An antibody Fv against an adhesin regulatory protein

The surface we were looking at was a small patch of helix and adjoining loop, with an aspartate and a lysine, a tyrosine and a leucine, and several small residues among them. It belonged to the adhesin biosynthesis transcription regulatory protein of Gammaproteobacteria, and the binder covering it was an antibody Fv.

The target sequence: MRNLIQGGESVARFKLLLQLTKISSEGVQDALQDYLCKGYSDTASAALNGVQLSNFNRALHKLNDVAAIIEQIKDLDWQHLKSVK

The starting design: VH: EVQLVQSGAEVKKPGESLKISCKGSGYTLTNEFFGWVRQMPGKGLEWMGIISIGDGKKRYSPSFQGQVTISADKSITTAYLQWSSLKASDTAMYYCARIEFSSSSVLLALWGQGTLVTVSS VL: DIVMTQTPLSSPVTLGQPASISCRSSQSLLVFGGLTGLSWLQQRPGQPPRLLIYEGEKRASGVPDRFSGSGAGTDFTLKISRVEAEDVGVYYCMQSVGSTYTFGGGTKVEIK

Here is the predicted structure of the unmutated complex.
Amino acid sequence: MRNLIQGGESVARFKLLLQLTKISSEGVQDALQDYLCKGYSDTASAALNGVQLSNFNRALHKLNDVAAIIEQIKDLDWQHLKSVK
Amino acid sequence: EVQLVQSGAEVKKPGESLKISCKGSGYTLTNEFFGWVRQMPGKGLEWMGIISIGDGKKRYSPSFQGQVTISADKSITTAYLQWSSLKASDTAMYYCARIEFSSSSVLLALWGQGTLVTVSS
Amino acid sequence: DIVMTQTPLSSPVTLGQPASISCRSSQSLLVFGGLTGLSWLQQRPGQPPRLLIYEGEKRASGVPDRFSGSGAGTDFTLKISRVEAEDVGVYYCMQSVGSTYTFGGGTKVEIK
């Protein structure tokens, strides 16, 4: 299971992951971007965007779940590429 | 070590513009966060907003959205509070504070000396 | 907005005697990890505010141990075990849990 890391995402990858969620709050989306892409702390990200830390953490958990599924898909695609060789 | 030094007291007339400053010293160039707090004469403290010095991102308290402009100049570690047209009701002491983030809290850990703004005809 | 209500408004105290200040919030200040988003600030006459207590109970650097914070949820207390002349001033509680931050109305501690 993969946890997304503070400052560890490009904006482009973050936005793709976000599209695979039901997260609709602009403040929560902006806080997640600040955390994952700019490397702000979770507390700073929540504060700058007017988001309760508990809501931020729930949303991050949803993104981690999506990222884990993406890694499983990538593993299957890699197995396919090796078999087609 | 770290100090916040605010610009001096201001005496202004209604309708005039004003920009006051808060300069941090004795810190690294990593991302710093400043907040602004108003204290009207004989009154308590009011949160105005937060700014990230490093990228200029800010968030206003709803009561102050559209009433003031918060900005920063990261090259000199300075935050600003600005009015385009002062009102008599803007008469107050204005404090800046350096914000620290713990694992669960937002702390106003270090305060500037304050800037007294007096707006009167 | 989370409303912060402080009592008393004024606390005249004899030197060396204890003082107790109450702060109540309109919503729980419990945050992620079981911690509390409450601070206490001291403002001495003619001075800027100073952080005394954060996370409900932790003393900031340089704050004497006669200051203690307690409470949970919506009810919080700041205690000064033995008031000294330098403790005169106004004390504010502050919450950092909501979408905007709010302060209590302040409690003036003075020597009688």

All structures came from a model, and their effects on binding were computed rather than measured. I'll number each chain sequentially, mark antibody residues VH or VL, and call the best design so far the template.

At the start, VH did most of the work. VH Asn31 lay against target Tyr40, and VH Phe33 covered target Tyr40, Ala44 and Leu48. VH Asp55 and Lys57 formed salt bridges with target Lys38 and Asp34, respectively. VH Arg59 ran along target Leu48 to Gly50, while CDR-H3 met the helix around target Thr43.

Trial 1 paired VH S52A with VL V97L. What they did, basically, was boost predicted binding. VH Ser52 had hydrogen-bonded to target Tyr40, and alanine gave up that bond while staying against target Leu48. VL Leu97, like the valine, only grazed target Gln52. Perhaps a methyl group suited these rather hydrophobic surroundings better than a hydroxyl, but neither change could take the credit alone. Both entered the template.

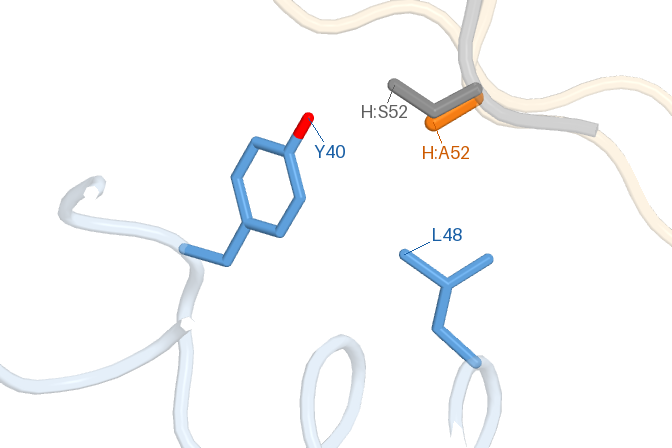
VH S52A beside target Tyr40 and Leu48, with the old side chain gray, the new one orange and target residues blue. Only one of the repeated predictions is pictured each time, with dashes for its possible hydrogen bonds; the text counts only contacts that most of the models share.

In trial 2 we examined VH K57S with VH F101L. Predicted binding was greatly diminished, and the template stood. The lysine had paired with target Asp34 and hydrogen-bonded to target Asn49, and the phenylalanine had rested on target Thr43 and Ala44. The variant could not be placed reliably, so I could only infer that losing the charge, the ring or both was costly.

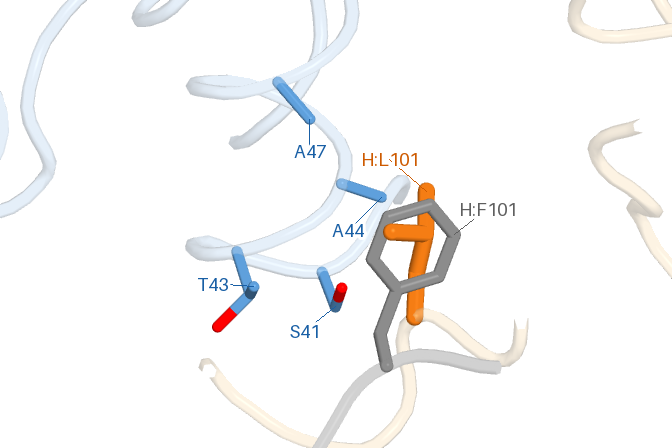
VH F101L laid onto the template's pose, with target Ser41, Thr43, Ala44 and Ala47.

For trial 3, with VH A52S, D55S, S105T and V106L, the model expected binding to fall sharply. It found no trustworthy pose, and nothing was kept. In the template, VH Ala52 touched target Leu48, while VH Ser105 and Val106 only skimmed the area around target Thr43. My main suspect was the loss of VH Asp55, which had bonded to target Lys38 and Tyr40, because a neutral serine cannot make a salt bridge.

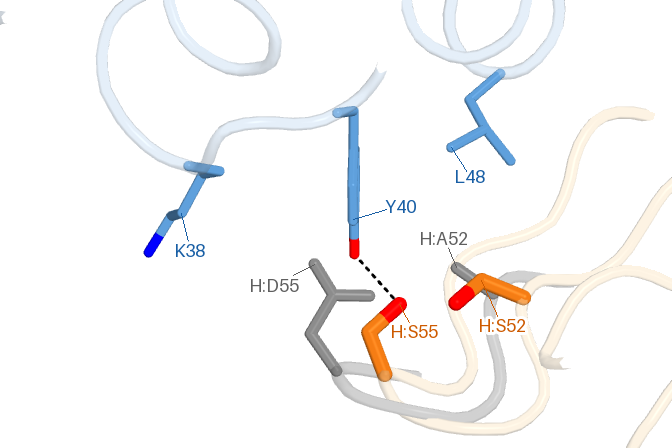
VH D55S and A52S with target Lys38, Tyr40 and Leu48.

Trial 4 combined VH F33L and R59Y with VL S99Q and Y101R. The predicted effect on binding was a decrease. VH Leu33 still reached target Leu48, but no longer Tyr40 or Ala44. VH Tyr59 preserved the arginine's packing without its hydrogen bond to the backbone of target Ala47. The VL replacements kept their predecessors' contacts. The losses may have outweighed gains elsewhere, including a backbone bond between VL Leu97 and target Leu53. The template stayed.

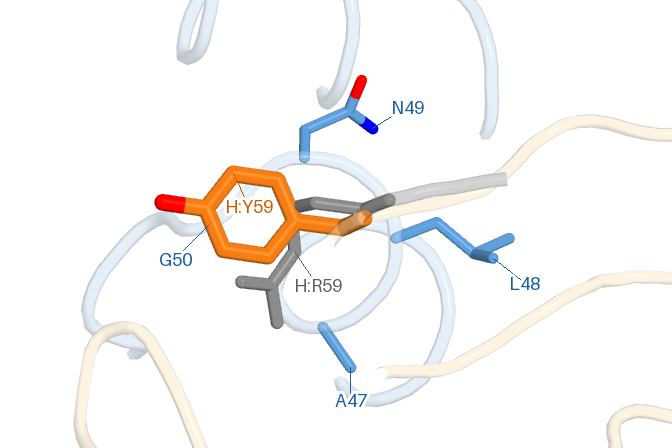
VH R59Y with target Ala47, Leu48, Asn49 and Gly50.

Trial 5 was VH S102T alone. Relative to the template, it was predicted to bind better, and it was carried forward. Either residue hydrogen-bonded to target Thr43 through its own backbone, so the contacts did not explain the gain. Threonine's branched side chain might have steadied the loop.

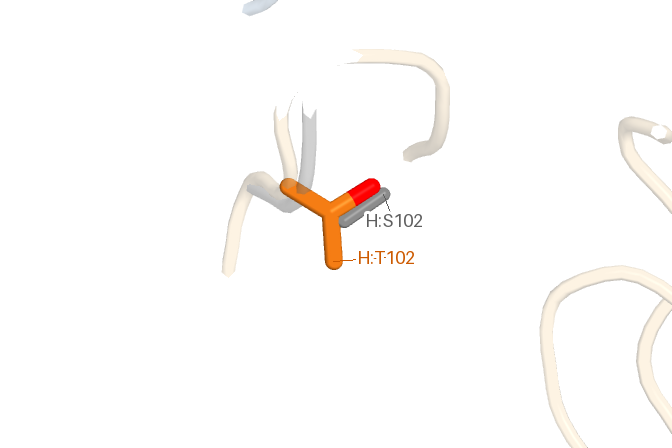
VH S102T, with no target residue near enough to be drawn.

Trial 6 brought VH F33L, F101Q, T102Y and S104Y. What these did was greatly reduce predicted binding, and they were dropped. The rings covering target Tyr40, Thr43, Ala44 and Leu48 were gone, and bulky tyrosines replaced small residues beside target Thr43. Lost packing and crowding were both plausible, but there was no dependable structure to check.

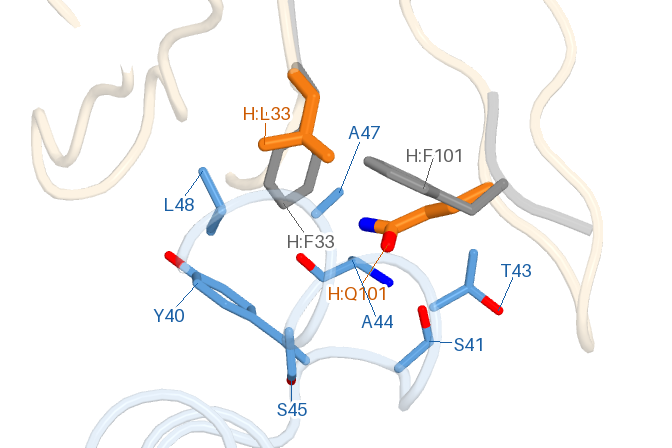
VH F101Q and F33L laid onto the template's pose, with target residues including Tyr40, Thr43, Ala44 and Leu48.

In trial 7 we looked at VH S105G with VL G98I. Modelled binding was diminished, so the template remained. The isoleucine reached target Gly50, Val51 and Gln52, where glycine had made no lasting contact. Meanwhile VH position 105 lost its light touch on target Thr43, VH Phe33 came away from target Tyr40 and Ala44, and VH Arg59 lost its bond to target Ala47. The new VL contact may have come at the expense of the VH fit.

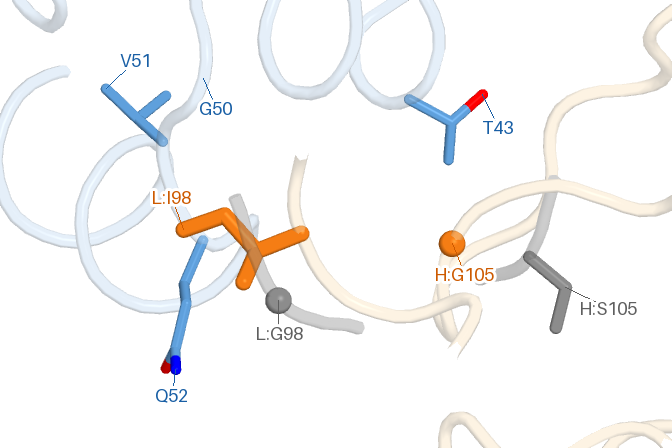
VL G98I and VH S105G with target Thr43, Gly50, Val51 and Gln52.

For VH F33V with VH L108F, in trial 8, the model expected binding to hold about level. The valine kept target Leu48 but lost Tyr40 and Ala44, and neither residue at VH position 108 engaged the target steadily. VH Lys57 gained packing against target Asp34, while VH Arg59 left target Leu48. So the ring at VH position 33 appeared dispensable in this pairing, but with no gain the template was kept.

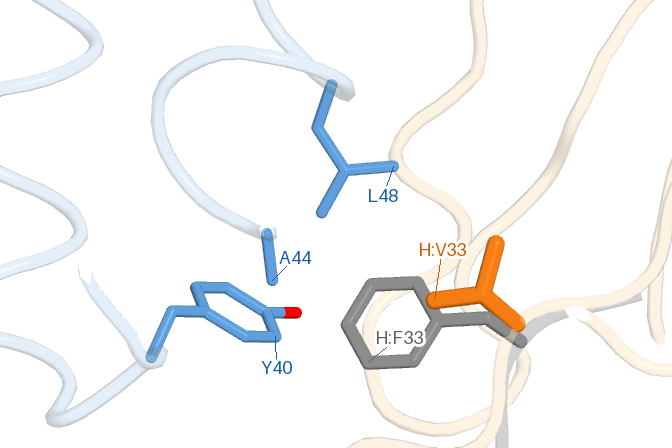
VH F33V with target Tyr40, Ala44 and Leu48.

Trial 9 joined VH D55I to VH T102Q. The computed result was a large decrease in binding, and neither was retained. Isoleucine could lean on target Tyr40, but it had no carboxylate to accept that residue's hydrogen bond or pair with target Lys38. VH Gln102 also lost the backbone bond to target Thr43. Hydrophobic contact, including a new one between VH Phe101 and target Ala47, seemed a poor substitute for those polar links.

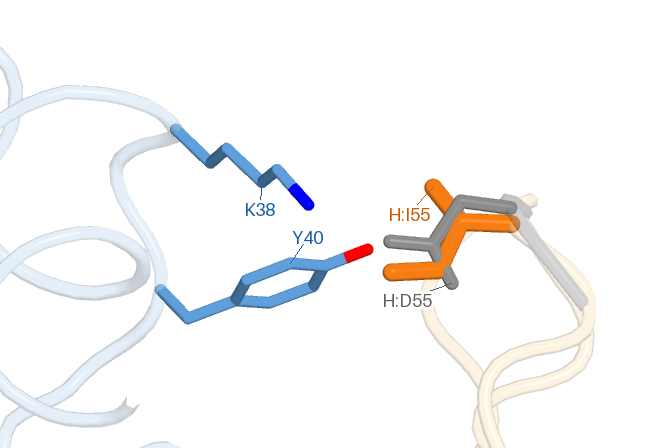
VH D55I with target Lys38 and Tyr40.

Trial 10 made VH S104K together with VL F32I, L35T and A60F. Compared with the template, this was expected to bind better, and it became the new template. The contacts offered little explanation. VH Lys104 brushed target Thr43 and Leu53 just as serine had, VL position 32 lost a faint contact with target Asn57, and VL positions 35 and 60 had no persistent contact before or after.

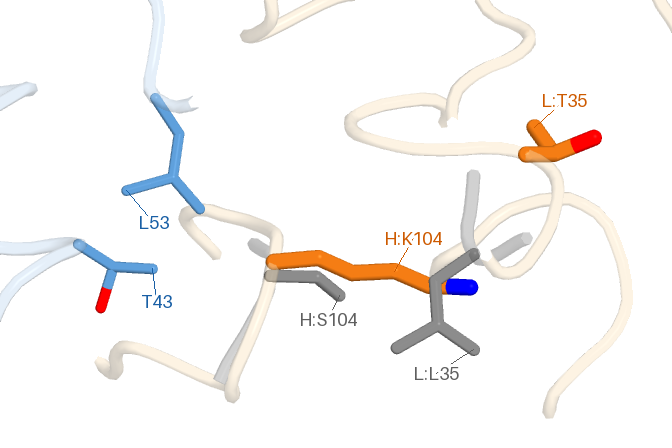
VH S104K and VL L35T with target Thr43 and Leu53.

Trial 11 tried VH N31D and S105G. What they did was cut predicted binding severely, and both were discarded. VH Asp31 lost the asparagine's contact with target Tyr40, while VH Gly105 still grazed target Thr43. A charge may have been unwelcome beside the tyrosine ring. But glycine could also have loosened CDR-H3, and the same change had been part of the loss in trial 7.

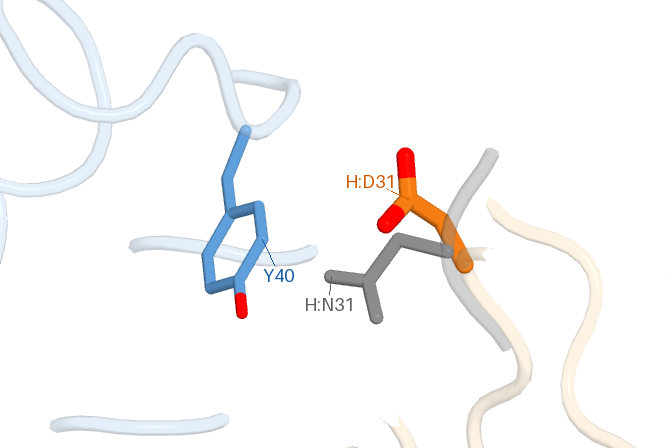
VH N31D with target Tyr40.

In trial 12 we examined VH N31W, K57H, R59Q and F101I. Predicted binding was much weakened, and the template was unchanged. The original residues had spanned the site, from target Asp34 and Tyr40 to Thr43 and Gly50. Histidine and glutamine offer less reach and charge than lysine and arginine, which may have mattered, but the model settled on no convincing arrangement and no single cause could be picked out.

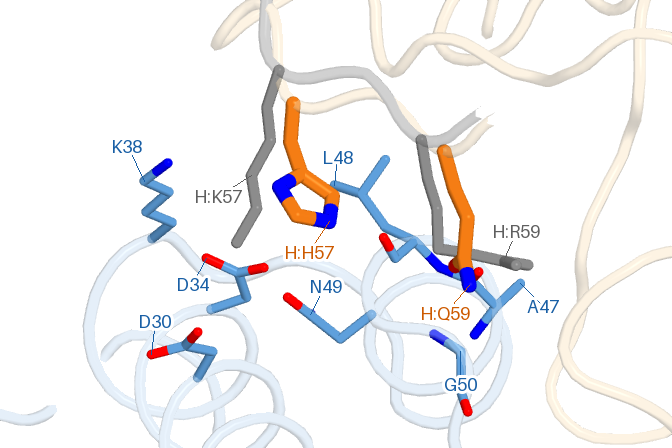
VH K57H and R59Q laid onto the template's pose, with target residues including Asp34, Ala47, Leu48 and Asn49.

For trial 13, VH F33I with VH L108F, the model expected binding to fall, so neither was adopted. VH Ile33 held target Leu48 and lost Tyr40 and Ala44, VH Phe108 made no stable contact, and VH Arg59 left target Leu48. That looked much like trial 8, where predicted binding had held. The template had changed in between, and the contacts did not clearly account for the difference.

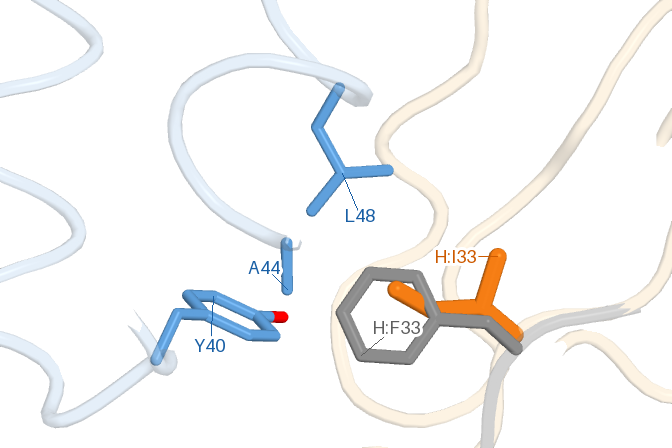
VH F33I with target Tyr40, Ala44 and Leu48.

Trial 14 paired VH K57M with VH F101I. The forecast for binding was a steep decrease, and the template stood. Methionine has roughly lysine's length but lacks the charged tip that had bonded to target Asp34 and Asn49. Isoleucine lacks the flat ring that had covered target Thr43 and Ala44. As in trial 2, these positions changed together and no reliable pose emerged, so either could have been responsible.

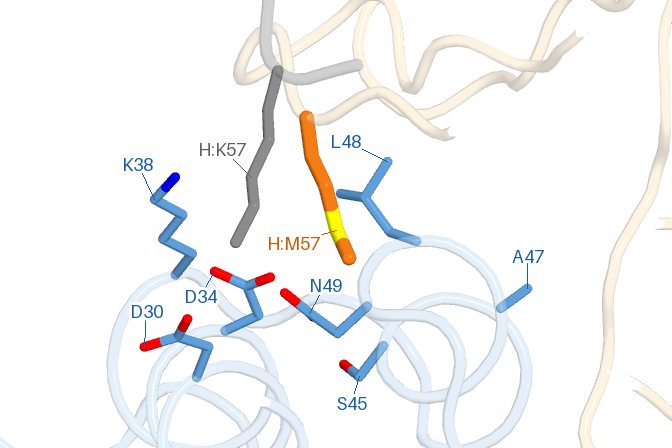
VH K57M laid onto the template's pose, with target residues including Asp34, Leu48 and Asn49.

Trial 15 combined VH F33P, R59D and K104P with VL S99R. Relative to the template, it was predicted to bind far worse, and it was set aside. VH Pro33 and Asp59 each retained only target Leu48, VH Pro104 still skimmed target Thr43, and VL Arg99 stayed against target Gly50. VH Thr102 lost its bond to target Thr43, possibly because the nearby proline reshaped the loop. Extra packing at target Ala47 and Asp34 apparently did not compensate.

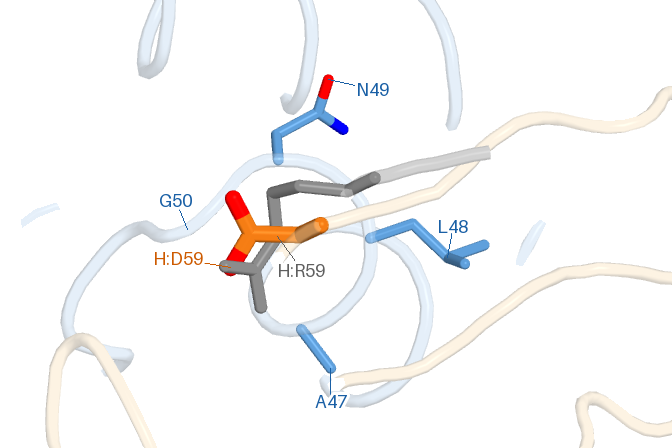
VH R59D with target Ala47, Leu48, Asn49 and Gly50.

The best design overall was therefore the one from trial 10, carrying VH S52A, S102T and S104K with VL F32I, L35T, A60F and V97L. It was predicted to bind far better than the start, with moderate confidence in the modelled interface.

Its sequence: VH: EVQLVQSGAEVKKPGESLKISCKGSGYTLTNEFFGWVRQMPGKGLEWMGIIAIGDGKKRYSPSFQGQVTISADKSITTAYLQWSSLKASDTAMYYCARIEFTSKSVLLALWGQGTLVTVSS VL: DIVMTQTPLSSPVTLGQPASISCRSSQSLLVIGGTTGLSWLQQRPGQPPRLLIYEGEKRFSGVPDRFSGSGAGTDFTLKISRVEAEDVGVYYCMQSLGSTYTFGGGTKVEIK

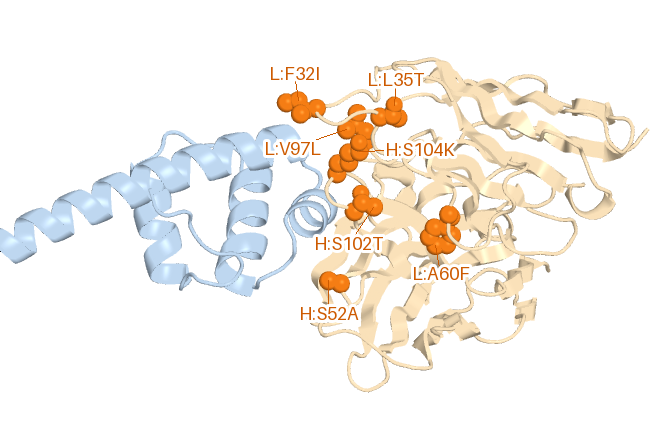
The whole final complex, with the target pale blue, the binder pale orange and side chains that differ from the start as orange spheres.

So what did this target want? The predictions favored matched charges in CDR-H2, with VH Asp55 facing target Lys38 and Tyr40, and VH Lys57 facing target Asp34 and Asn49. They favored the long VH Arg59 reaching the backbone of target Ala47, neutral VH Asn31 and small VH Ala52 beside target Tyr40, and aromatic VH Phe101 over target Thr43 and Ala44. Phenylalanine at VH position 33 gave the fullest cover of target Tyr40, Ala44 and Leu48, although valine was tolerated once. VL contributed mainly through Ser99 on target Gly50. Only the preference for threonine at VH position 102 was tested alone, and the rest was inferred from grouped changes. The predictions went against designs that removed the salt bridges, replaced VH Phe101, put glycine or proline into CDR-H3, or gained VL contact while giving up the VH hold around target Tyr40 and Ala47.